The target is a viral protein containing a type-1 RNase H domain. Its site pairs an exposed strand edge, open to backbone hydrogen bonding, with a largely hydrophobic surface where the sheet meets a helix.

Target sequence: MFYKLLKILNKFVDNSREPIYIFTDGSGKFSTSSVVVVDRCNVRYLRYTKTDSNSALAELAALQTALLLSEMYIQLGRKVYIFSDNRGVVSAYNRARQGIASGAPIHNKLVDFLKEEMYTVNLDMIKVNWCRSHDGLYGNELADWLTRHENLNNIDRFDYFETVKHFGEFIDE

The binder, a 65-residue miniprotein, lays the second of its two helices across that surface and pairs a short strand with the exposed edge.

Starting sequence: MSEDKKVMRKLAEKRKKARGTPDAMKIEYEAIDEVWVAMGRYLKEKYGPDVPFDILFENHEKKLQ

All structures and outcomes here are computed predictions, plausible but untested by experiment. Replacements are always in the binder, and each trial is compared with the baseline, the best design so far.

Trial 1 is p.Tyr29Asn/p.Trp36Phe/p.His60Phe. Binder Tyr29 contacts target Asn42 and Arg44, Trp36 lies between sheet and helix with a hydrogen bond to target Tyr73, and His60 meets target Cys41, Val43 and Tyr160. The variant is far superior by the score and becomes the baseline. In a shifted pose, Asn29 hydrogen-bonds to target Arg44, and Phe36 nestles among target Val37, Arg44, Leu46, Leu69 and Met72. Phe60 keeps the backbone bond to target Cys41 and rests against Val43 and Phe158. Both surfaces probably suit a nonpolar ring, although the credit cannot be apportioned.

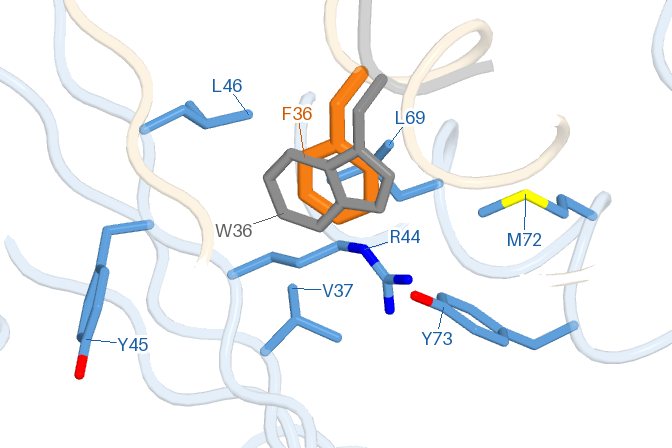
Binder p.Trp36Phe, old side chain gray and new orange, among blue target residues including Val37, Arg44, Leu46 and Leu69. In every panel, a dashed line is a polar contact in that particular model; the description keeps to bonds found in a majority of the models.

Trial 2, p.Met25Arg/p.Phe53Val, replaces a methionine with no stable partner and a strand residue lying against target Leu46 and Tyr48. The pair is expected to help and is carried forward. The binder moves, Val53 retains target Tyr48, and binder Leu43 takes up the contact with Leu46. Arg25 forms a salt bridge with target Asp14, which may outweigh its closeness to the positive target Arg40.

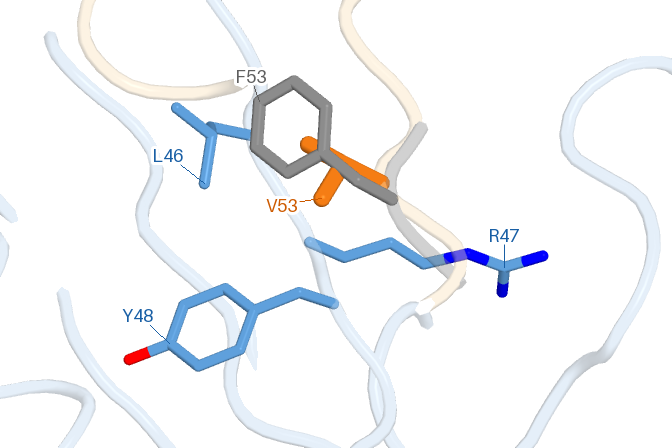
Binder p.Phe53Val beside target Leu46, Arg47 and Tyr48.

In trial 3, p.Leu56Lys alters a strand residue that meets target Tyr45 through both backbone and side chain. The score is essentially unchanged, and the baseline stays. Lysine preserves both contacts and reaches target Leu152, its methylene groups presumably standing in for leucine.

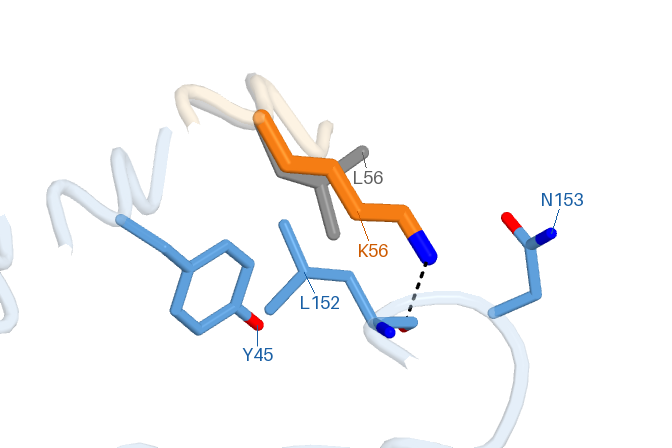
Binder p.Leu56Lys with target Tyr45, Leu152 and Asn153.

Trial 4 is p.Asp33Pro/p.Leu64Glu. Asp33, in the binder's second helix, forms a salt bridge with target Arg44, while Leu64 in its tail has no lasting contact. This variant is inferior by the score. The bridge disappears, Glu64 meets target Tyr3 in an altered pose, and binder Ile32 leaves target Tyr73 and Leu76. Proline, lacking an amide hydrogen, may disturb the helix, though its effect is not isolated.

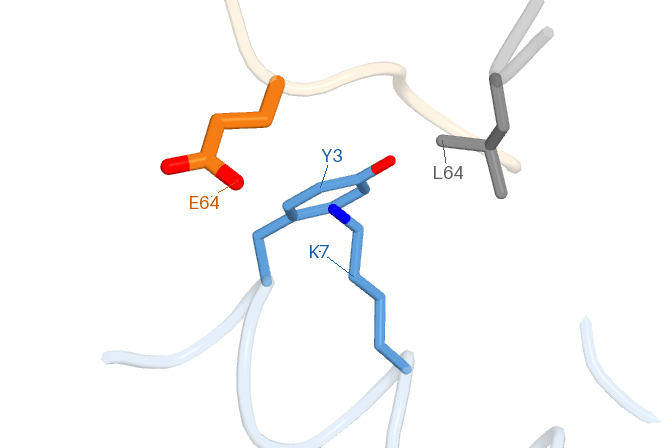
Binder p.Leu64Glu near target Tyr3 and Lys7, with the old binder laid onto the new pose.

Trial 5 combines p.Val35Met/p.Phe36Leu/p.Leu64Phe. Binder Val35 touches target Met72, Phe36 spans sheet and helix, and Leu64 is unengaged. The combination is expected to hurt greatly. Met35 keeps its partner and Phe64 finds target Leu6, but Leu36 holds only target Arg44. The likeliest cause is that leucine underfills the space the ring occupied.

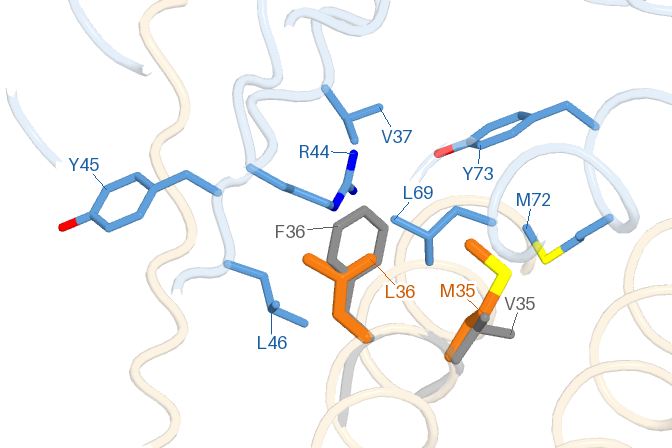
Binder p.Val35Met/p.Phe36Leu among target Val37, Arg44, Leu46, Leu69 and Met72.

Trial 6, p.Tyr42Phe, removes the hydroxyl from a second-helix ring resting on target Leu68. The variant scores about level with the baseline, which is retained. Phenylalanine makes the same contact, suggesting that the hydroxyl contributes little.

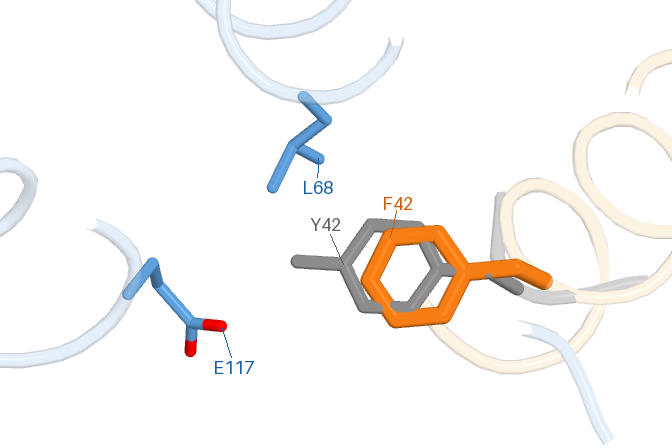
Binder p.Tyr42Phe with target Leu68 and Glu117.

Trial 7, p.Arg15Val, changes a first-helix residue that has no persistent partner in the baseline. The replacement is superior by the score and is adopted. Val15 settles against target Leu76, and the pose shifts: binder Lys5 gains a salt bridge to target Glu71 and hydrogen bonds to Thr120 and the Glu117 backbone, while binder Ile32 gives up target Met72 and Leu76. A compact nonpolar group probably suits the leucine surface better than a long charged one, helping to seat the first helix.

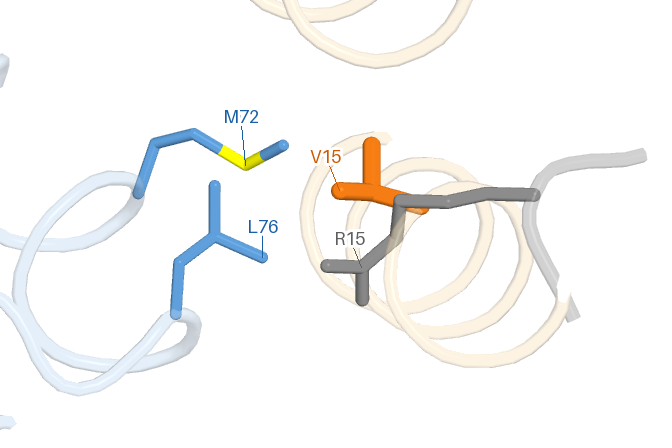
Binder p.Arg15Val facing target Met72 and Leu76.

Trial 8 is p.Asp33Tyr/p.Val35Ile/p.Phe57Ser. Binder Asp33 and Phe57 engage target Arg44, by charge and packing respectively, and Val35 touches target Met72. No clear effect is expected, and the baseline stands. Ile35 keeps its contact, but Tyr33 has no steady partner and Ser57 only grazes the target. Binder Lys5 switches its salt bridge from target Glu71 to Glu117, and binder Arg9 takes over Glu71, perhaps offsetting the losses.

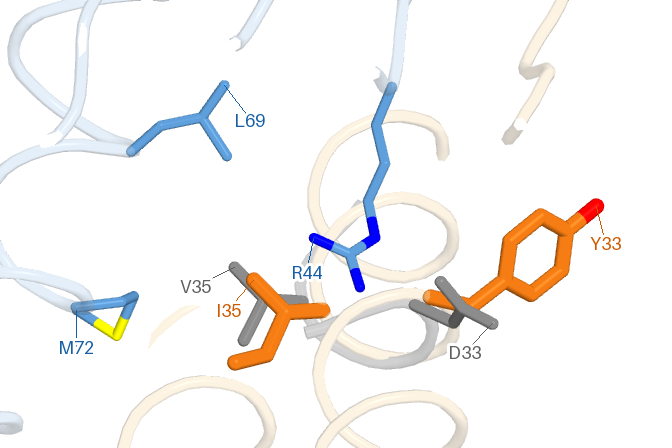
Binder p.Asp33Tyr/p.Val35Ile with target Arg44, Leu69 and Met72.

Trial 9 repeats p.Leu56Lys, now that the leucine touches target Tyr45, Leu152 and Ile155. The score hardly moves, so leucine remains. Lysine loses only Ile155, apparently a dispensable contact.

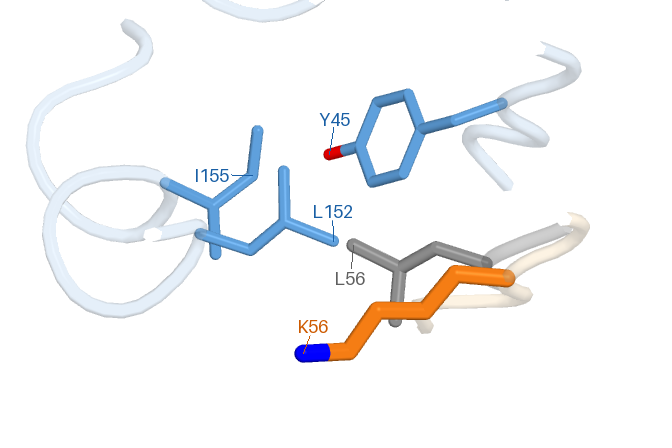
Binder p.Leu56Lys against target Tyr45, Leu152 and Ile155.

Trial 10 introduces p.Glu58Lys/p.Glu61Leu/p.Leu64Phe. Binder Glu58 pairs with the target Val43 backbone and touches Ile155, Glu61 meets target Cys41, and Leu64 now lies against target Cys41, Tyr160 and Phe161. The set is neutral by the score and is not kept. Lys58 forms a salt bridge with target Asp156 and Leu61 keeps its partner, but Phe64 retains only target Phe161. Gains and losses may cancel.

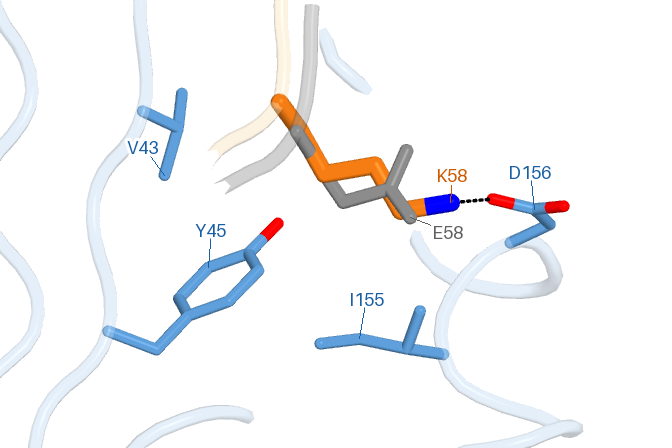
Binder p.Glu58Lys with target Val43, Tyr45, Ile155 and Asp156.

Trial 11 is p.Met8Ile/p.Asp54Glu/p.Leu56Trp. Binder Met8 touches target Glu71 and Met72, Asp54 holds target Arg47 by backbone bond and salt bridge, and Leu56 sits over target Tyr45. The variant roughly ties with the baseline and does not displace it. These contacts all survive, though Trp56 loses target Ile155 and binder Phe36 loses target Leu46. The large indole seems to find nothing extra to cover.

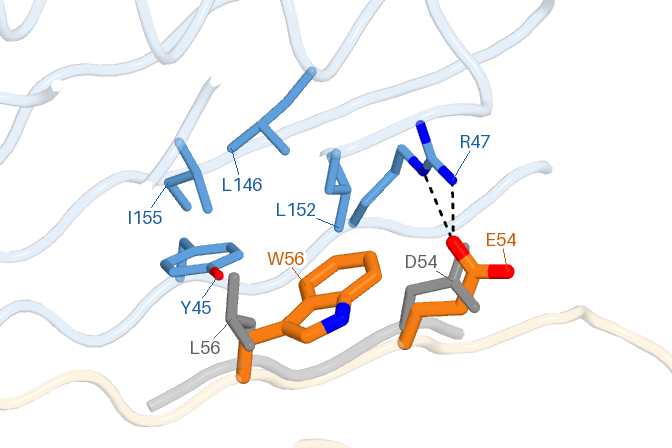
Binder p.Asp54Glu/p.Leu56Trp beside target Tyr45, Arg47, Leu152 and Ile155.

Trial 12, p.Asp33Glu/p.Pro52Leu/p.Glu58Tyr, changes the partners of target Arg44, Thr49 and Ile155, respectively. It is expected neither to help nor to hurt, and is set aside. Glu33 loses the salt bridge despite its charge, Leu52 keeps only its backbone bond, and Tyr58 adds a hydrogen bond to target Asp156. Intact strand pairing may account for the tolerance.

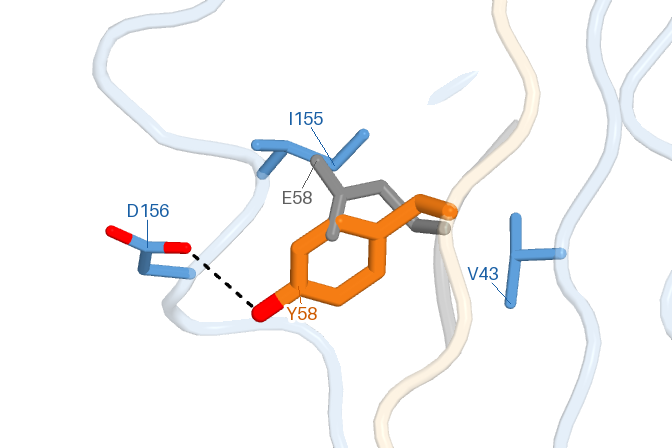
Binder p.Glu58Tyr near target Val43, Ile155 and Asp156.

In trial 13, p.Ile55Met replaces a strand residue lying against target Leu46. The score is similar, and isoleucine stays. Methionine covers the same leucine, so nonpolar character probably matters more than branching.

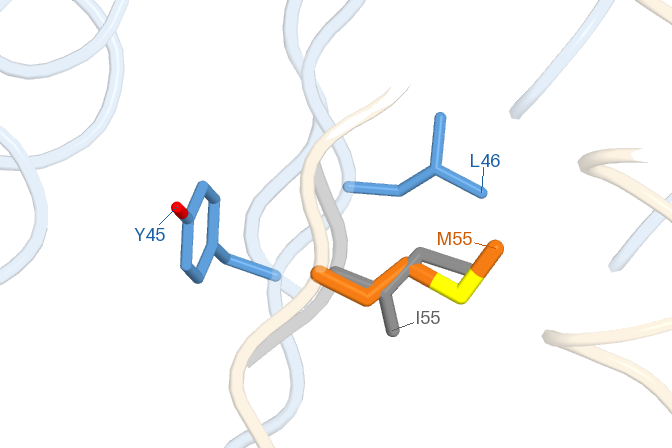
Binder p.Ile55Met with target Tyr45 and Leu46.

Trial 14, p.Glu58Val, takes the charge from the residue facing target Val43 and Ile155. Little change is expected, and the baseline holds. Valine keeps both the backbone bond and the packing, neither of which requires a carboxylate.

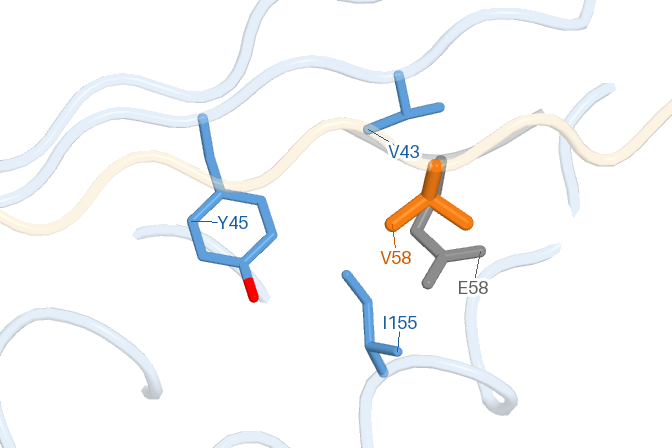
Binder p.Glu58Val beside target Val43, Tyr45 and Ile155.

Trial 15, p.Asp54Glu/p.Lys63Thr, lengthens the acid paired with target Arg47 and replaces a lysine that brushes target Asp156. The result is comparable by the score and is not adopted. Glu54 preserves both links to the arginine, while Thr63 gives up what was probably a marginal contact.

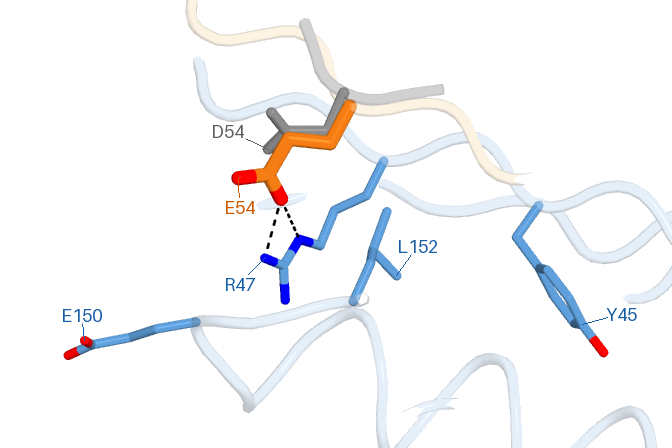
Binder p.Asp54Glu with target Tyr45, Arg47, Glu150 and Leu152.

Trial 16, p.Asp33Gly, removes the side chain that bridges to target Arg44. The score is about the same, leaving the baseline in place. Glycine scarcely meets the arginine, but binder Glu28 gains a salt bridge to target Arg40 and binder Ile32 regains target Met72. The original bridge thus seems expendable, which fits helix distortion as the problem in trial 4.

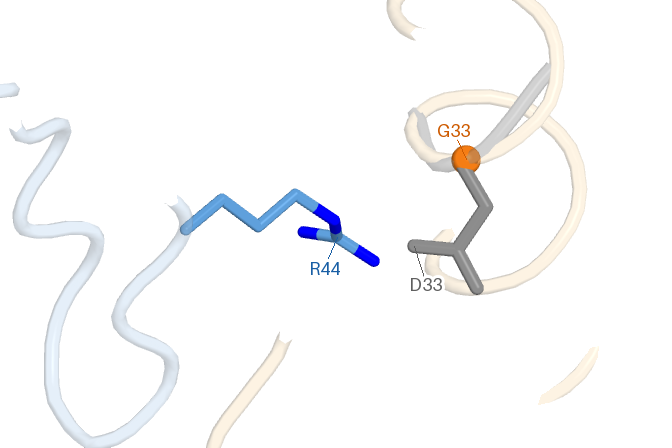
Binder p.Asp33Gly opposite target Arg44.

Trial 17 is p.Lys5Leu/p.Ala12Ile/p.Leu43Ala. Binder Lys5 makes polar contacts with target Glu71, Glu117 and Thr120, Ala12 touches target Met72 and Gln75, and Leu43 covers target Leu46 and Tyr48. Together the replacements are expected to hurt. Leu5 loses the polar network, although binder Arg9 picks up part of it, and Ala43 no longer reaches target Leu46. Ile12 keeps its partners, but neighbouring Met8 loses its own. A loosened first helix, thinner packing over the sheet, or both could be responsible.

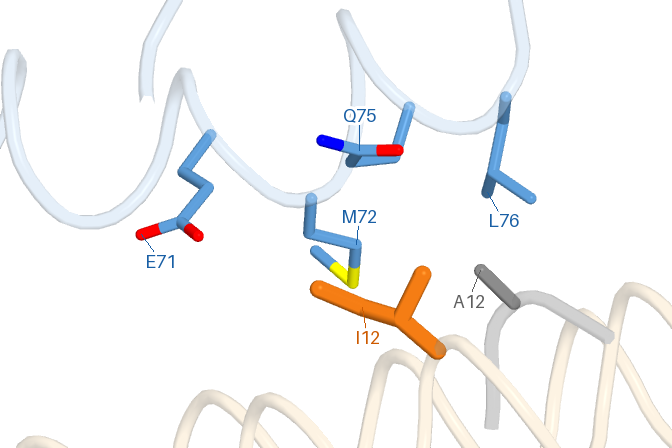
Binder p.Ala12Ile against target Glu71, Met72, Gln75 and Leu76.

Trial 18 joins p.Asp54Glu/p.Leu56Lys, at the strand positions paired with target Arg47 and Tyr45. The score shows no real difference, and neither is retained. Both backbone bonds and the salt bridge persist, which probably explains the tolerance.

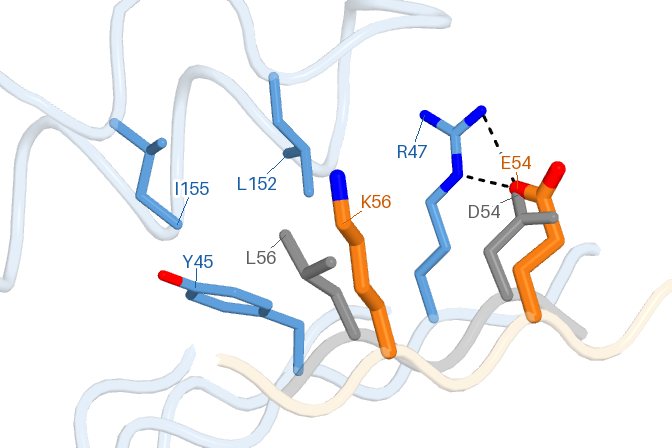
Binder p.Asp54Glu/p.Leu56Lys with target Tyr45, Arg47, Leu152 and Ile155.

Trial 19 is p.Ala12Met/p.Phe36Asn. Binder Ala12 faces target Met72 and Gln75, while Phe36 contacts target Val37, Arg44, Leu46 and Leu69. The variant is inferior by the score. Met12 additionally reaches target Leu76, but binder Lys16 and Arg19 lose hydrogen bonds to the target backbone, and Asn36 only skims the hollow. A small polar amide is probably a poor match for this hydrophobic space, though bulk at position 12 may contribute.

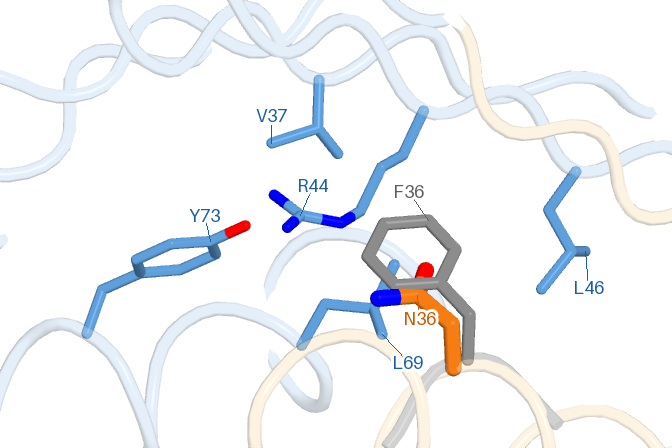
Binder p.Phe36Asn among target Val37, Arg44, Leu46, Leu69 and Tyr73.

The best design overall is that of trial 7, carrying p.Arg15Val/p.Met25Arg/p.Tyr29Asn/p.Trp36Phe/p.Phe53Val/p.His60Phe. It is far superior to the start by the score, and its interface is predicted with confidence.

Final sequence: MSEDKKVMRKLAEKVKKARGTPDARKIENEAIDEVFVAMGRYLKEKYGPDVPVDILFENFEKKLQ

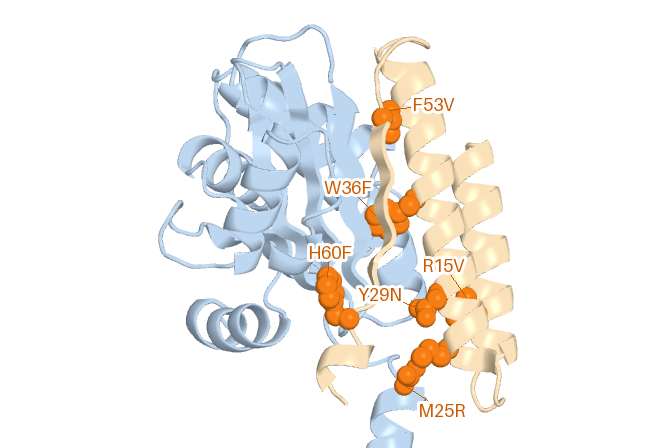
The whole final complex, target pale blue and binder pale orange, with side chains that differ from the start as orange spheres.

For this target, the predictions favor a binder whose backbone at positions 52, 54, 56, 58 and 60 pairs with the target edge from Thr49 to Cys41. Side chains at 56 and 58 can vary widely, and either acid at 54 suits target Arg47. Over the hydrophobic surface they favor binder Phe36, supported by nonpolar residues at 39, 43 and 55, with Phe60 covering target Val43 and Phe158. In the first helix they favor a compact hydrophobe at 15 against target Leu76, the only gain traced to a single replacement, along with Lys5 near target Glu71. Binder Arg25, Asn29 and Val53 also belong to favored combinations.

The changes to avoid, each inferred from grouped replacements, are a smaller or polar residue at 36, proline within the second helix, and loss of Lys5 and Leu43 together with added bulk at 12. Extra salt bridges at the rim are not, by themselves, expected to strengthen binding.